Side chains at the interface between a minibinder and a DNA-binding protein

The target is a DNA-binding protein, possibly a single domain of it. The surface the binder covers consists mostly of loops and strands, with nonpolar patches set among polar and charged groups. The 68-residue minibinder meets it with two helices and a C-terminal tail.

Target sequence: MDKRVGERIRAFREKQNLSLADLSERTGLDEAFLSAVESEDRYPSLGPLLKIARALGLRLGTFLDDQVSRDPLIVRVGERDQELAMHQSGSTPASHSYHSLGRGKTDRHMEPFFIEMSPEPEAEKVLSSHEGEEFIVVVSGQVQLVFGREKSILGPGDSTYFNSVVPHNVSAAGDAPASIYAVLYFPE

Starting binder sequence: RDAITEMLYELRDELIDLMADINEERERHPRSPDYEAYGRLLLRLAKIFNAVMEEIARREGRPYKYKI

Here is the predicted structure of the unmutated complex.
Amino acid sequence: MDKRVGERIRAFREKQNLSLADLSERTGLDEAFLSAVESEDRYPSLGPLLKIARALGLRLGTFLDDQVSRDPLIVRVGERDQELAMHQSGSTPASHSYHSLGRGKTDRHMEPFFIEMSPEPEAEKVLSSHEGEEFIVVVSGQVQLVFGREKSILGPGDSTYFNSVVPHNVSAAGDAPASIYAVLYFPE
Amino acid sequence: RDAITEMLYELRDELIDLMADINEERERHPRSPDYEAYGRLLLRLAKIFNAVMEEIARREGRPYKYKI
Repeated sequence: MDKRVGERIRAFREKQNLSLADLSERTGLDEAFLSAVESEDRYPSLGPLLKIARALGLRLGTFLDDQVSRDPLIVRVGERDQELAMHQSGSTPASHSYHSLGRGKTDRHMEPFFIEMSPEPEAEKVLSSHEGEEFIVVVSGQVQLVFGREKSILGPGDSTYFNSVVPHNVSAAGDAPASIYAVLYFPE
Repeated sequence: RDAITEMLYELRDELIDLMADINEERERHPRSPDYEAYGRLLLRLAKIFNAVMEEIARREGRPYKYKI
């Protein structure tokens, strides 16, 4: 019961005397989304979460972890923790499982992840748009990338680099799971 | 699907095309004095796009999921 990302976002926003409208303007995220995140009715992806942190003058680690890791930070395969597996109340289980590879590096400019993706119906492969850049390498399985009006299938060892503001979706292709390494960058 | 939801899907598709075209043009001219203005425009369009996607999800009874 220690830390809820949404509660912490609200606490820091209110401490700075910012309305949801003020935070919406700073982040480019709509007020309804921010309200749902603060009430924990929705799970933010890392892009929006990083935008919120930067808009509040905070690091992502302020919301997610309390400890500073040694430099260099080494994350062994067997030690990956799921940092963003926040379950939505009354919702379908998450199709993406995010494992931070940068947890504890509090001044980080990159958000590196290992992401496991479960198969999902096409109707659930929802496009999103956010500021920044993404670099992805496929580790296992087949990955579908939707980028703007184009669709690509990527296999192990393939990579992609794109501006996240263009509507996009990254998901397991077909009926089998897939996994990727992803590095997200959000400009200040 | 009712008529409003169909209009939302049409708006989504137009936003996808527009945002892709603006991004492509912006990235071809990284030193243009308009580069930052196009970036700001894309962020405003992203806000609108995400609002459209959220409303579609609400009307169709799907969980709102926001992924990378």

Every structure and outcome here reflects a computer model's view of the interface, and none is a laboratory measurement. Each step makes changes to the template, the best binder so far, and is compared with it.

What does L42H/L43K do to the starting design? On the binder's second helix, L42 rests against target V165 and L43 against target E131.

Result: The modelled interaction gets weaker, and the template stays. Both contacts persist and K43 adds a salt bridge to target E131, but binder E27 loses its hydrogen bond to target N163. Leucine may cover this patch better than polar side chains do.

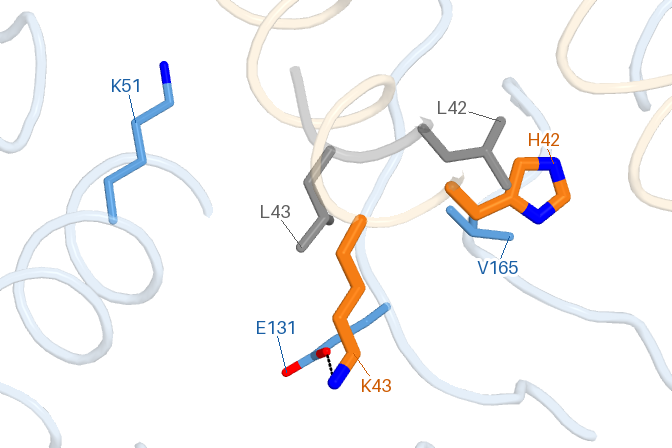
L42H/L43K with target K51, E131 and V165, with old side chains in gray, new ones in orange and target residues in blue. In every panel, a dashed line is a polar contact in that particular model; the text counts only contacts that most of the models share.

How does E54Q/I68M fare? Binder E54 has no stable partner. I68, which ends the tail, lies against target Y98, I115 and L184 and makes backbone hydrogen bonds to Y98 and H168.

Result: The prediction is about level, and neither change is kept. Neither Q54 nor M68 holds a lasting contact. The contacts do not explain why losing those of I68 costs so little.

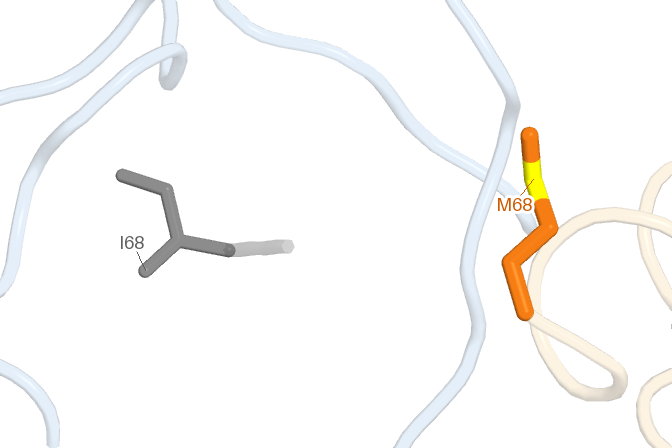
I68M, with the old binder laid onto the new pose and no target residue near enough to draw.

What follows from D17V/A51L? Binder D17, on the first helix, forms a salt bridge and a backbone hydrogen bond with target R149, while A51 does not engage the target.

Result: The variant roughly ties in silico and is set aside. V17 leans on target R149 without either bond, L51 stays free, and binder M19 leaves target V165. The salt bridge at 17 seems dispensable here.

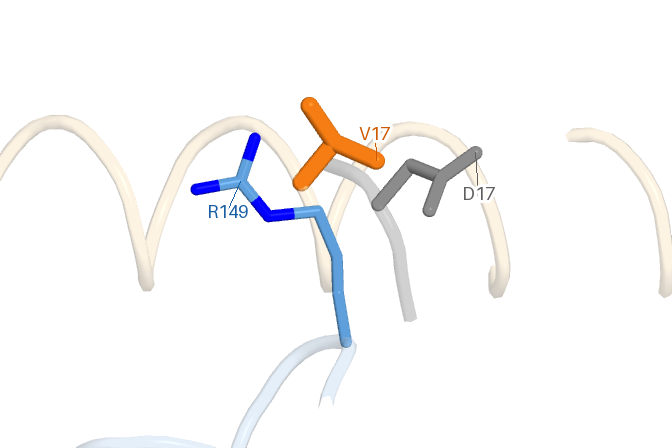
D17V beside target R149.

And A51K/I68V? This step alters the unengaged A51 and shortens I68, which meets target Y98, I115 and L184.

Result: The two designs are comparable by the score, so the template stands. V68 retains target Y98 and I115 but gives up L184 and the bond to H168. Binder K51 finds no partner, and M19 again leaves target V165. Valine, branched like isoleucine, may preserve enough of the fit.

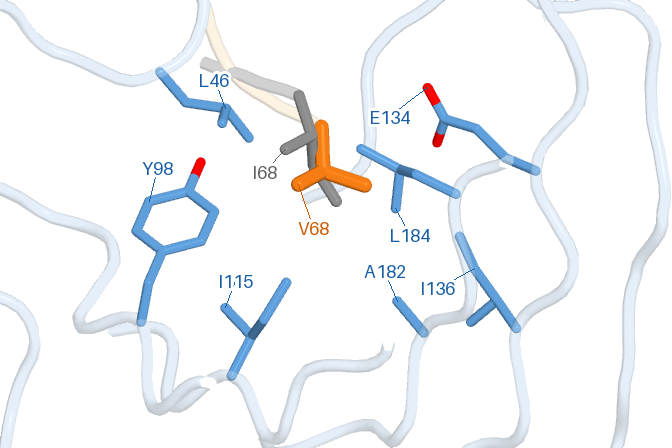
I68V among target Y98, I115, I136 and L184.

Where does N23M/I68R land? Binder N23 hydrogen-bonds to target N163 and touches V166, while I68 sits on the target's strands.

Result: It comes out behind in the prediction and is dropped. M23 touches target N163 and V166 without the hydrogen bond, and R68 keeps only a backbone bond to target Y98. The binder shifts, and its E27, Y66 and K67 also lose contacts. A charge in a largely nonpolar site is one plausible cause, the lost bond at 23 another.

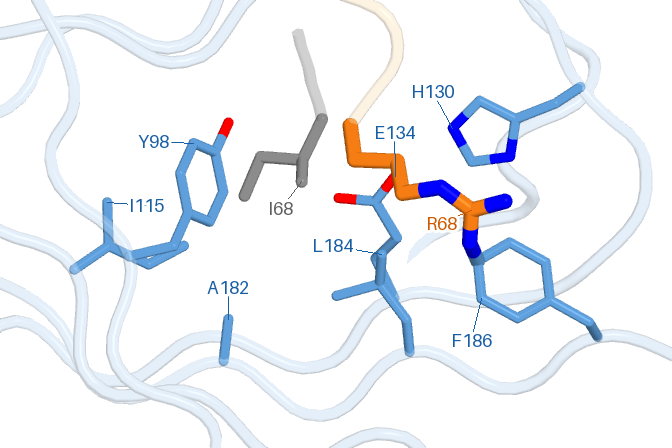
I68R with target Y98, I115, E134 and L184.

What is the effect of M53I/E54A? Binder M53 only grazes target V126 and L127, and E54 has no regular contact.

Result: The modelled interaction is essentially unchanged, and the template remains. I53 skims the same residues, A54 stays free, and binder F49 loses target S128. These positions appear peripheral.

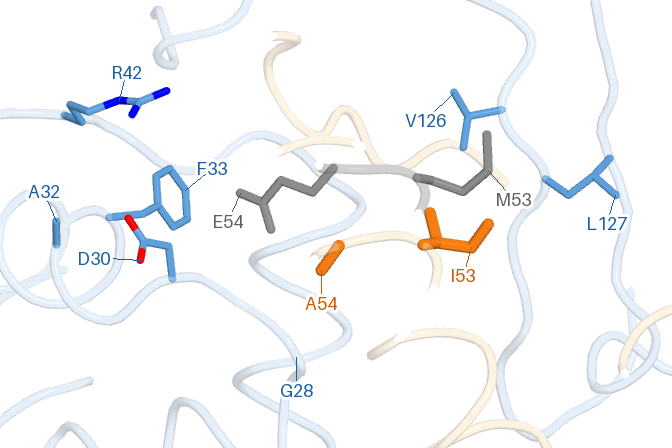
M53I/E54A near target F33, R42, V126 and L127.

How does N50R/Y66Q compare? Binder N50 hydrogen-bonds to the backbone of target S129, and Y66 in the tail lies against target S128 and H130.

Result: It outperforms the template in silico and replaces it. R50 keeps its bond, while Q66 stays on target S128 and adds a hydrogen bond to the S129 backbone. Binder F49 loses target S128. An amide may suit this loop's exposed backbone better than a ring, though the step does not separate the two changes.

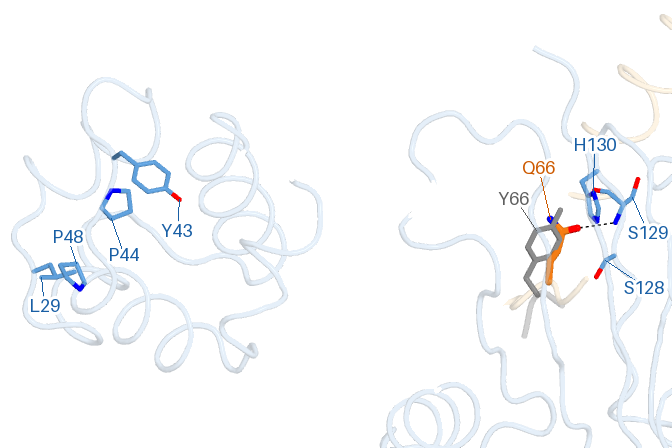
Y66Q beside target S128, S129 and H130.

What happens with D13Q/K67Y? Binder D13 brushes target R149. Binder K67 forms a salt bridge with target E120, touches H96, hydrogen-bonds to S95 and makes a backbone bond to S128.

Result: The prediction hardly moves, and the changes are not adopted. Q13 has no stable contact. Y67 loses the salt bridge but lies against target H96 and Y98, bonding to S128 and the S95 backbone. Aromatic contact may compensate for the missing charge pair.

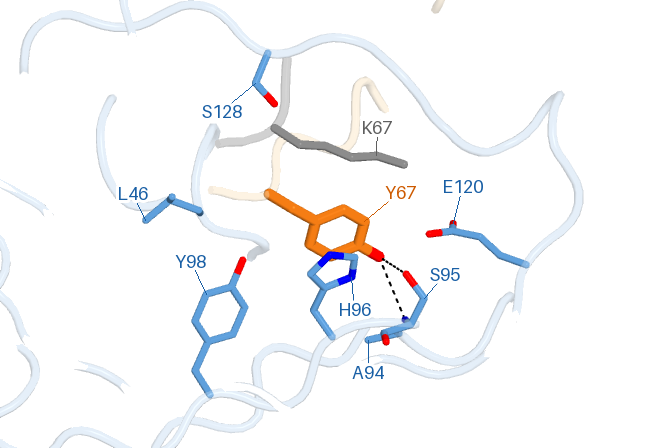
K67Y with target S95, H96, Y98 and E120.

What about A46M/R50N? Binder A46 only just reaches target S129 and V165, and R50, bonded to the target's S129 backbone, returns to its starting identity.

Result: The modelled interaction gets stronger, and this becomes the template. M46 settles against target S129, H130 and V165, and N50 keeps the backbone bond, although binder D17 loses its salt bridge to target R149. Methionine probably fills space that alanine leaves open, but the reversal at 50 may also contribute. The template now carries A46M and Y66Q.

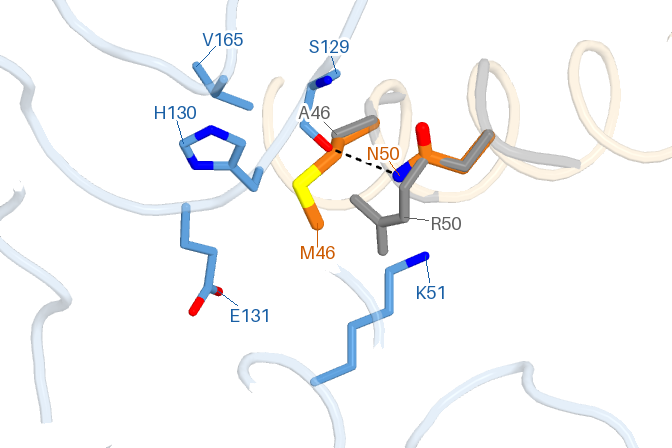
A46M/R50N with target S129, H130 and V165, the old binder laid onto the new pose.

How does Q66N/I68L turn out? Binder Q66 touches target S128 and bonds to the S129 backbone. In this template, I68 fits against target Y98, I115, V170 and L184, with backbone bonds to Y98, H130 and H168.

Result: The variant is inferior by the score and is discarded. N66 bonds to target S45 and S128 instead of S129. L68 loses its packing with target Y98 and L184 and its bond to H130, while binder D17 regains its salt bridge. Reach and branching seem to matter in the tail, even between similar residues.

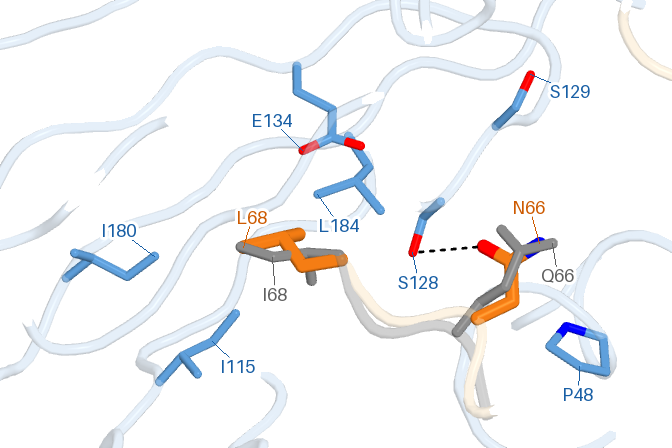
Q66N/I68L with target I115, S128, S129 and L184.

What comes of D17A/N23Q? Binder D17 now makes only glancing contact with target R149, and N23 bonds to target N163 while touching V166.

Result: It underperforms in silico, leaving the template in place. A17 contacts target R149, and Q23 keeps the partners of N23. The contacts offer no clear explanation.

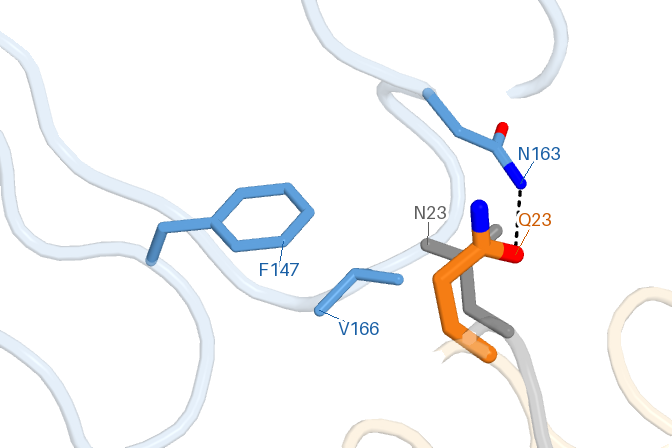
N23Q near target F147, N163 and V166.

What does I16E/E27L bring? Binder I16 nestles against target L127, G148 and P167, whereas E27 no longer has a stable partner.

Result: The modelled interaction weakens, and neither change is kept. E16 has the same neighbors as before, L27 grazes target N163, and binder D17 recovers its salt bridge to target R149. Placing a carboxylate against a nonpolar patch probably costs favorable contact with water, though L27 may share the responsibility.

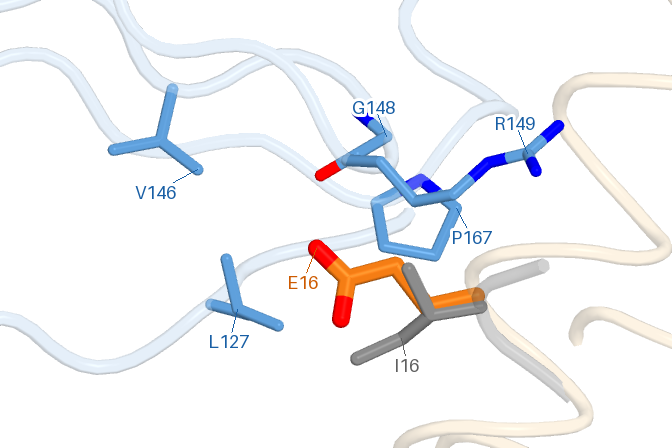
I16E with target L127, G148, R149 and P167.

How do K67Y/I68R behave together? Binder K67 engages target S95, H96, E120 and S128, and I68 occupies the site around target Y98 and I115.

Result: The variant comes out far behind in the prediction and is dropped. Y67 touches only target S45, and R68 makes just faint contacts. Binder F49 and Q66 lose packing with target L127 and S128 respectively, although D17 regains its salt bridge. Since K67Y is tolerated in an earlier template, arginine or the combination probably unseats the tail.

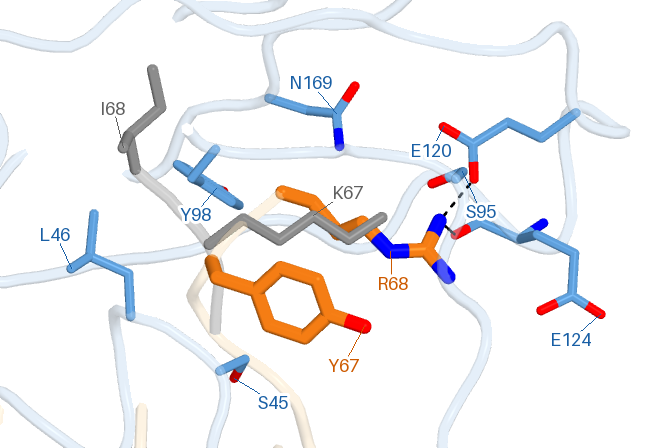
K67Y/I68R with target S45, S95, Y98 and E120, the old binder laid onto the new pose.

Where does D17E/I68Y place? Binder D17 lightly touches target R149, and I68 combines nonpolar contact with backbone bonds to target Y98, H130 and H168.

Result: By the score it is inferior, so the template holds. E17 forms a salt bridge with target R149. Y68 reaches target H96 and I180 but loses L184 and the backbone bonds to Y98 and H130. The ring may be too bulky for the tail to sit as before, although its effect is not isolated.

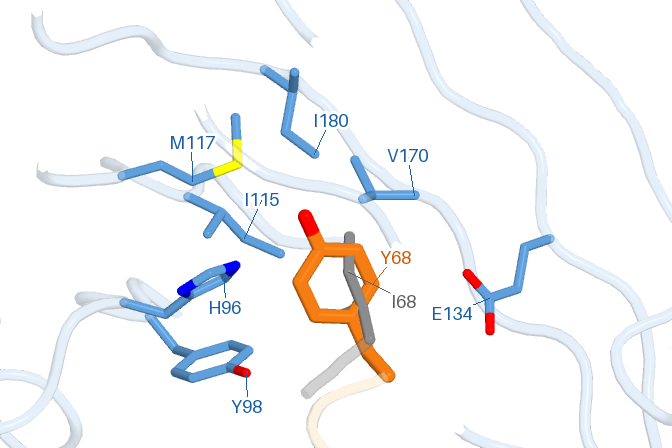
I68Y among target H96, Y98, I115, V170 and I180.

And I16F/K67L? Binder I16 covers target L127, G148 and P167, while K67 pairs with target E120 and bonds to S95 and S128.

Result: It underperforms by a wide margin in silico and is not kept. F16 adds contact with target R149, and L67 moves to target M86, Y98 and F113. The binder repositions, gaining some helix contacts but losing others, including the bond from its N23 to target N163. Either extra bulk at 16 or lost polar bonding at 67 could drive the move.

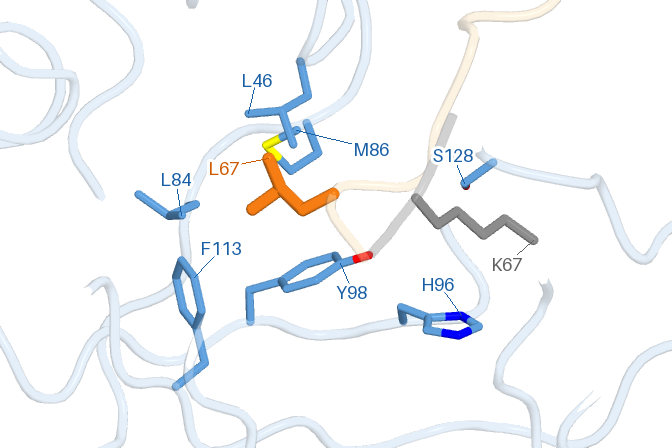
K67L with target M86, H96, Y98 and F113.

What happens with E27S/P63E? Neither E27 on the binder's first helix nor P63 in its tail has a lasting contact with the target.

Result: The variant comes out ahead in the prediction, and both changes enter the template. E63 lies against target R42 and forms a salt bridge, while S27 just reaches target N163. Target R149 gains contact with binder D13 and trades its salt bridge from binder D21 to D17. The new charge pair at 63 is a likely contributor, but it is not tested alone.

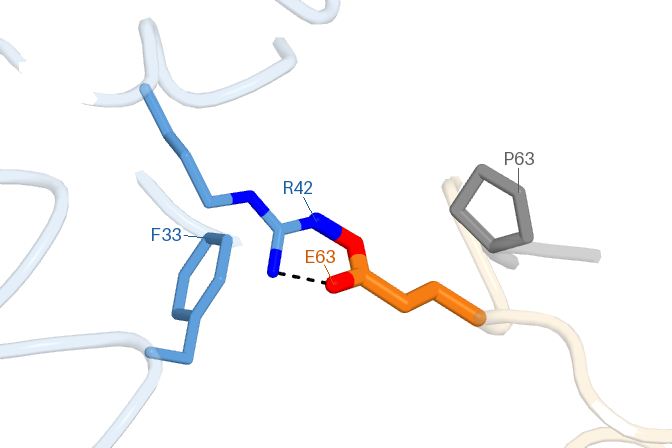
P63E beside target F33 and R42.

How does L42F/E54Q fare? Binder L42 rests on target V165, and E54 brushes target L29.

Result: The modelled interaction gets weaker, and the template is retained. F42 touches target V165 and V166, and Q54 skims target G28 and D30. E54Q is part of an earlier tie, so suspicion falls on the larger ring at 42, although the contacts reveal no clear penalty.

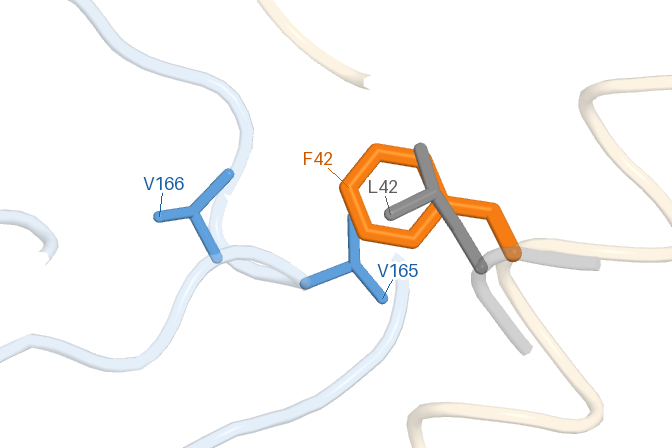
L42F against target V165 and V166.

The best design overall carries E27S/A46M/P63E/Y66Q. It is far superior to the start by the score, and its interface is predicted with confidence.

Final binder sequence: RDAITEMLYELRDELIDLMADINEERSRHPRSPDYEAYGRLLLRLMKIFNAVMEEIARREGREYKQKI

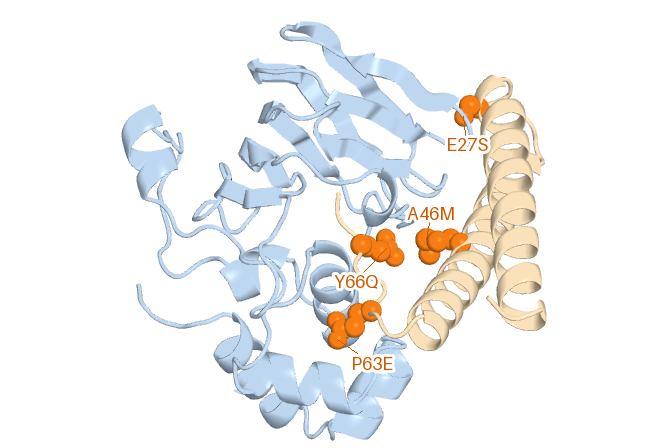
The whole final complex, with the target in pale blue, the binder in pale orange and side chains that differ from the start as orange spheres.

What does this target want from a binder? Because the changes come in pairs, preferences at single positions are inferences. On the helices, the predictions favor nonpolar side chains over the target's loops: binder I16 and F49 against target L127 and P167, and binder M19, L42 and M46 around target V165. They also favor amides as hydrogen-bond partners, with binder N23 facing target N163 and binder N50 and Q66 facing the target's S129 backbone. Acidic binder residues meet the target's arginines, E63 at R42 and D13 and D17 at R149, though the bridge from D17 appears optional.

At the tail's end, the predictions favor lysine at 67 near target E120, with tyrosine tolerated, and isoleucine at 68 against target Y98, I115, V170 and L184, with valine and methionine tolerated. They disfavor the variants carrying arginine, tyrosine or leucine at 68, leucine at 67, asparagine at 66, glutamate or phenylalanine at 16, longer side chains at 23, phenylalanine at 42, or polar replacements at both 42 and 43.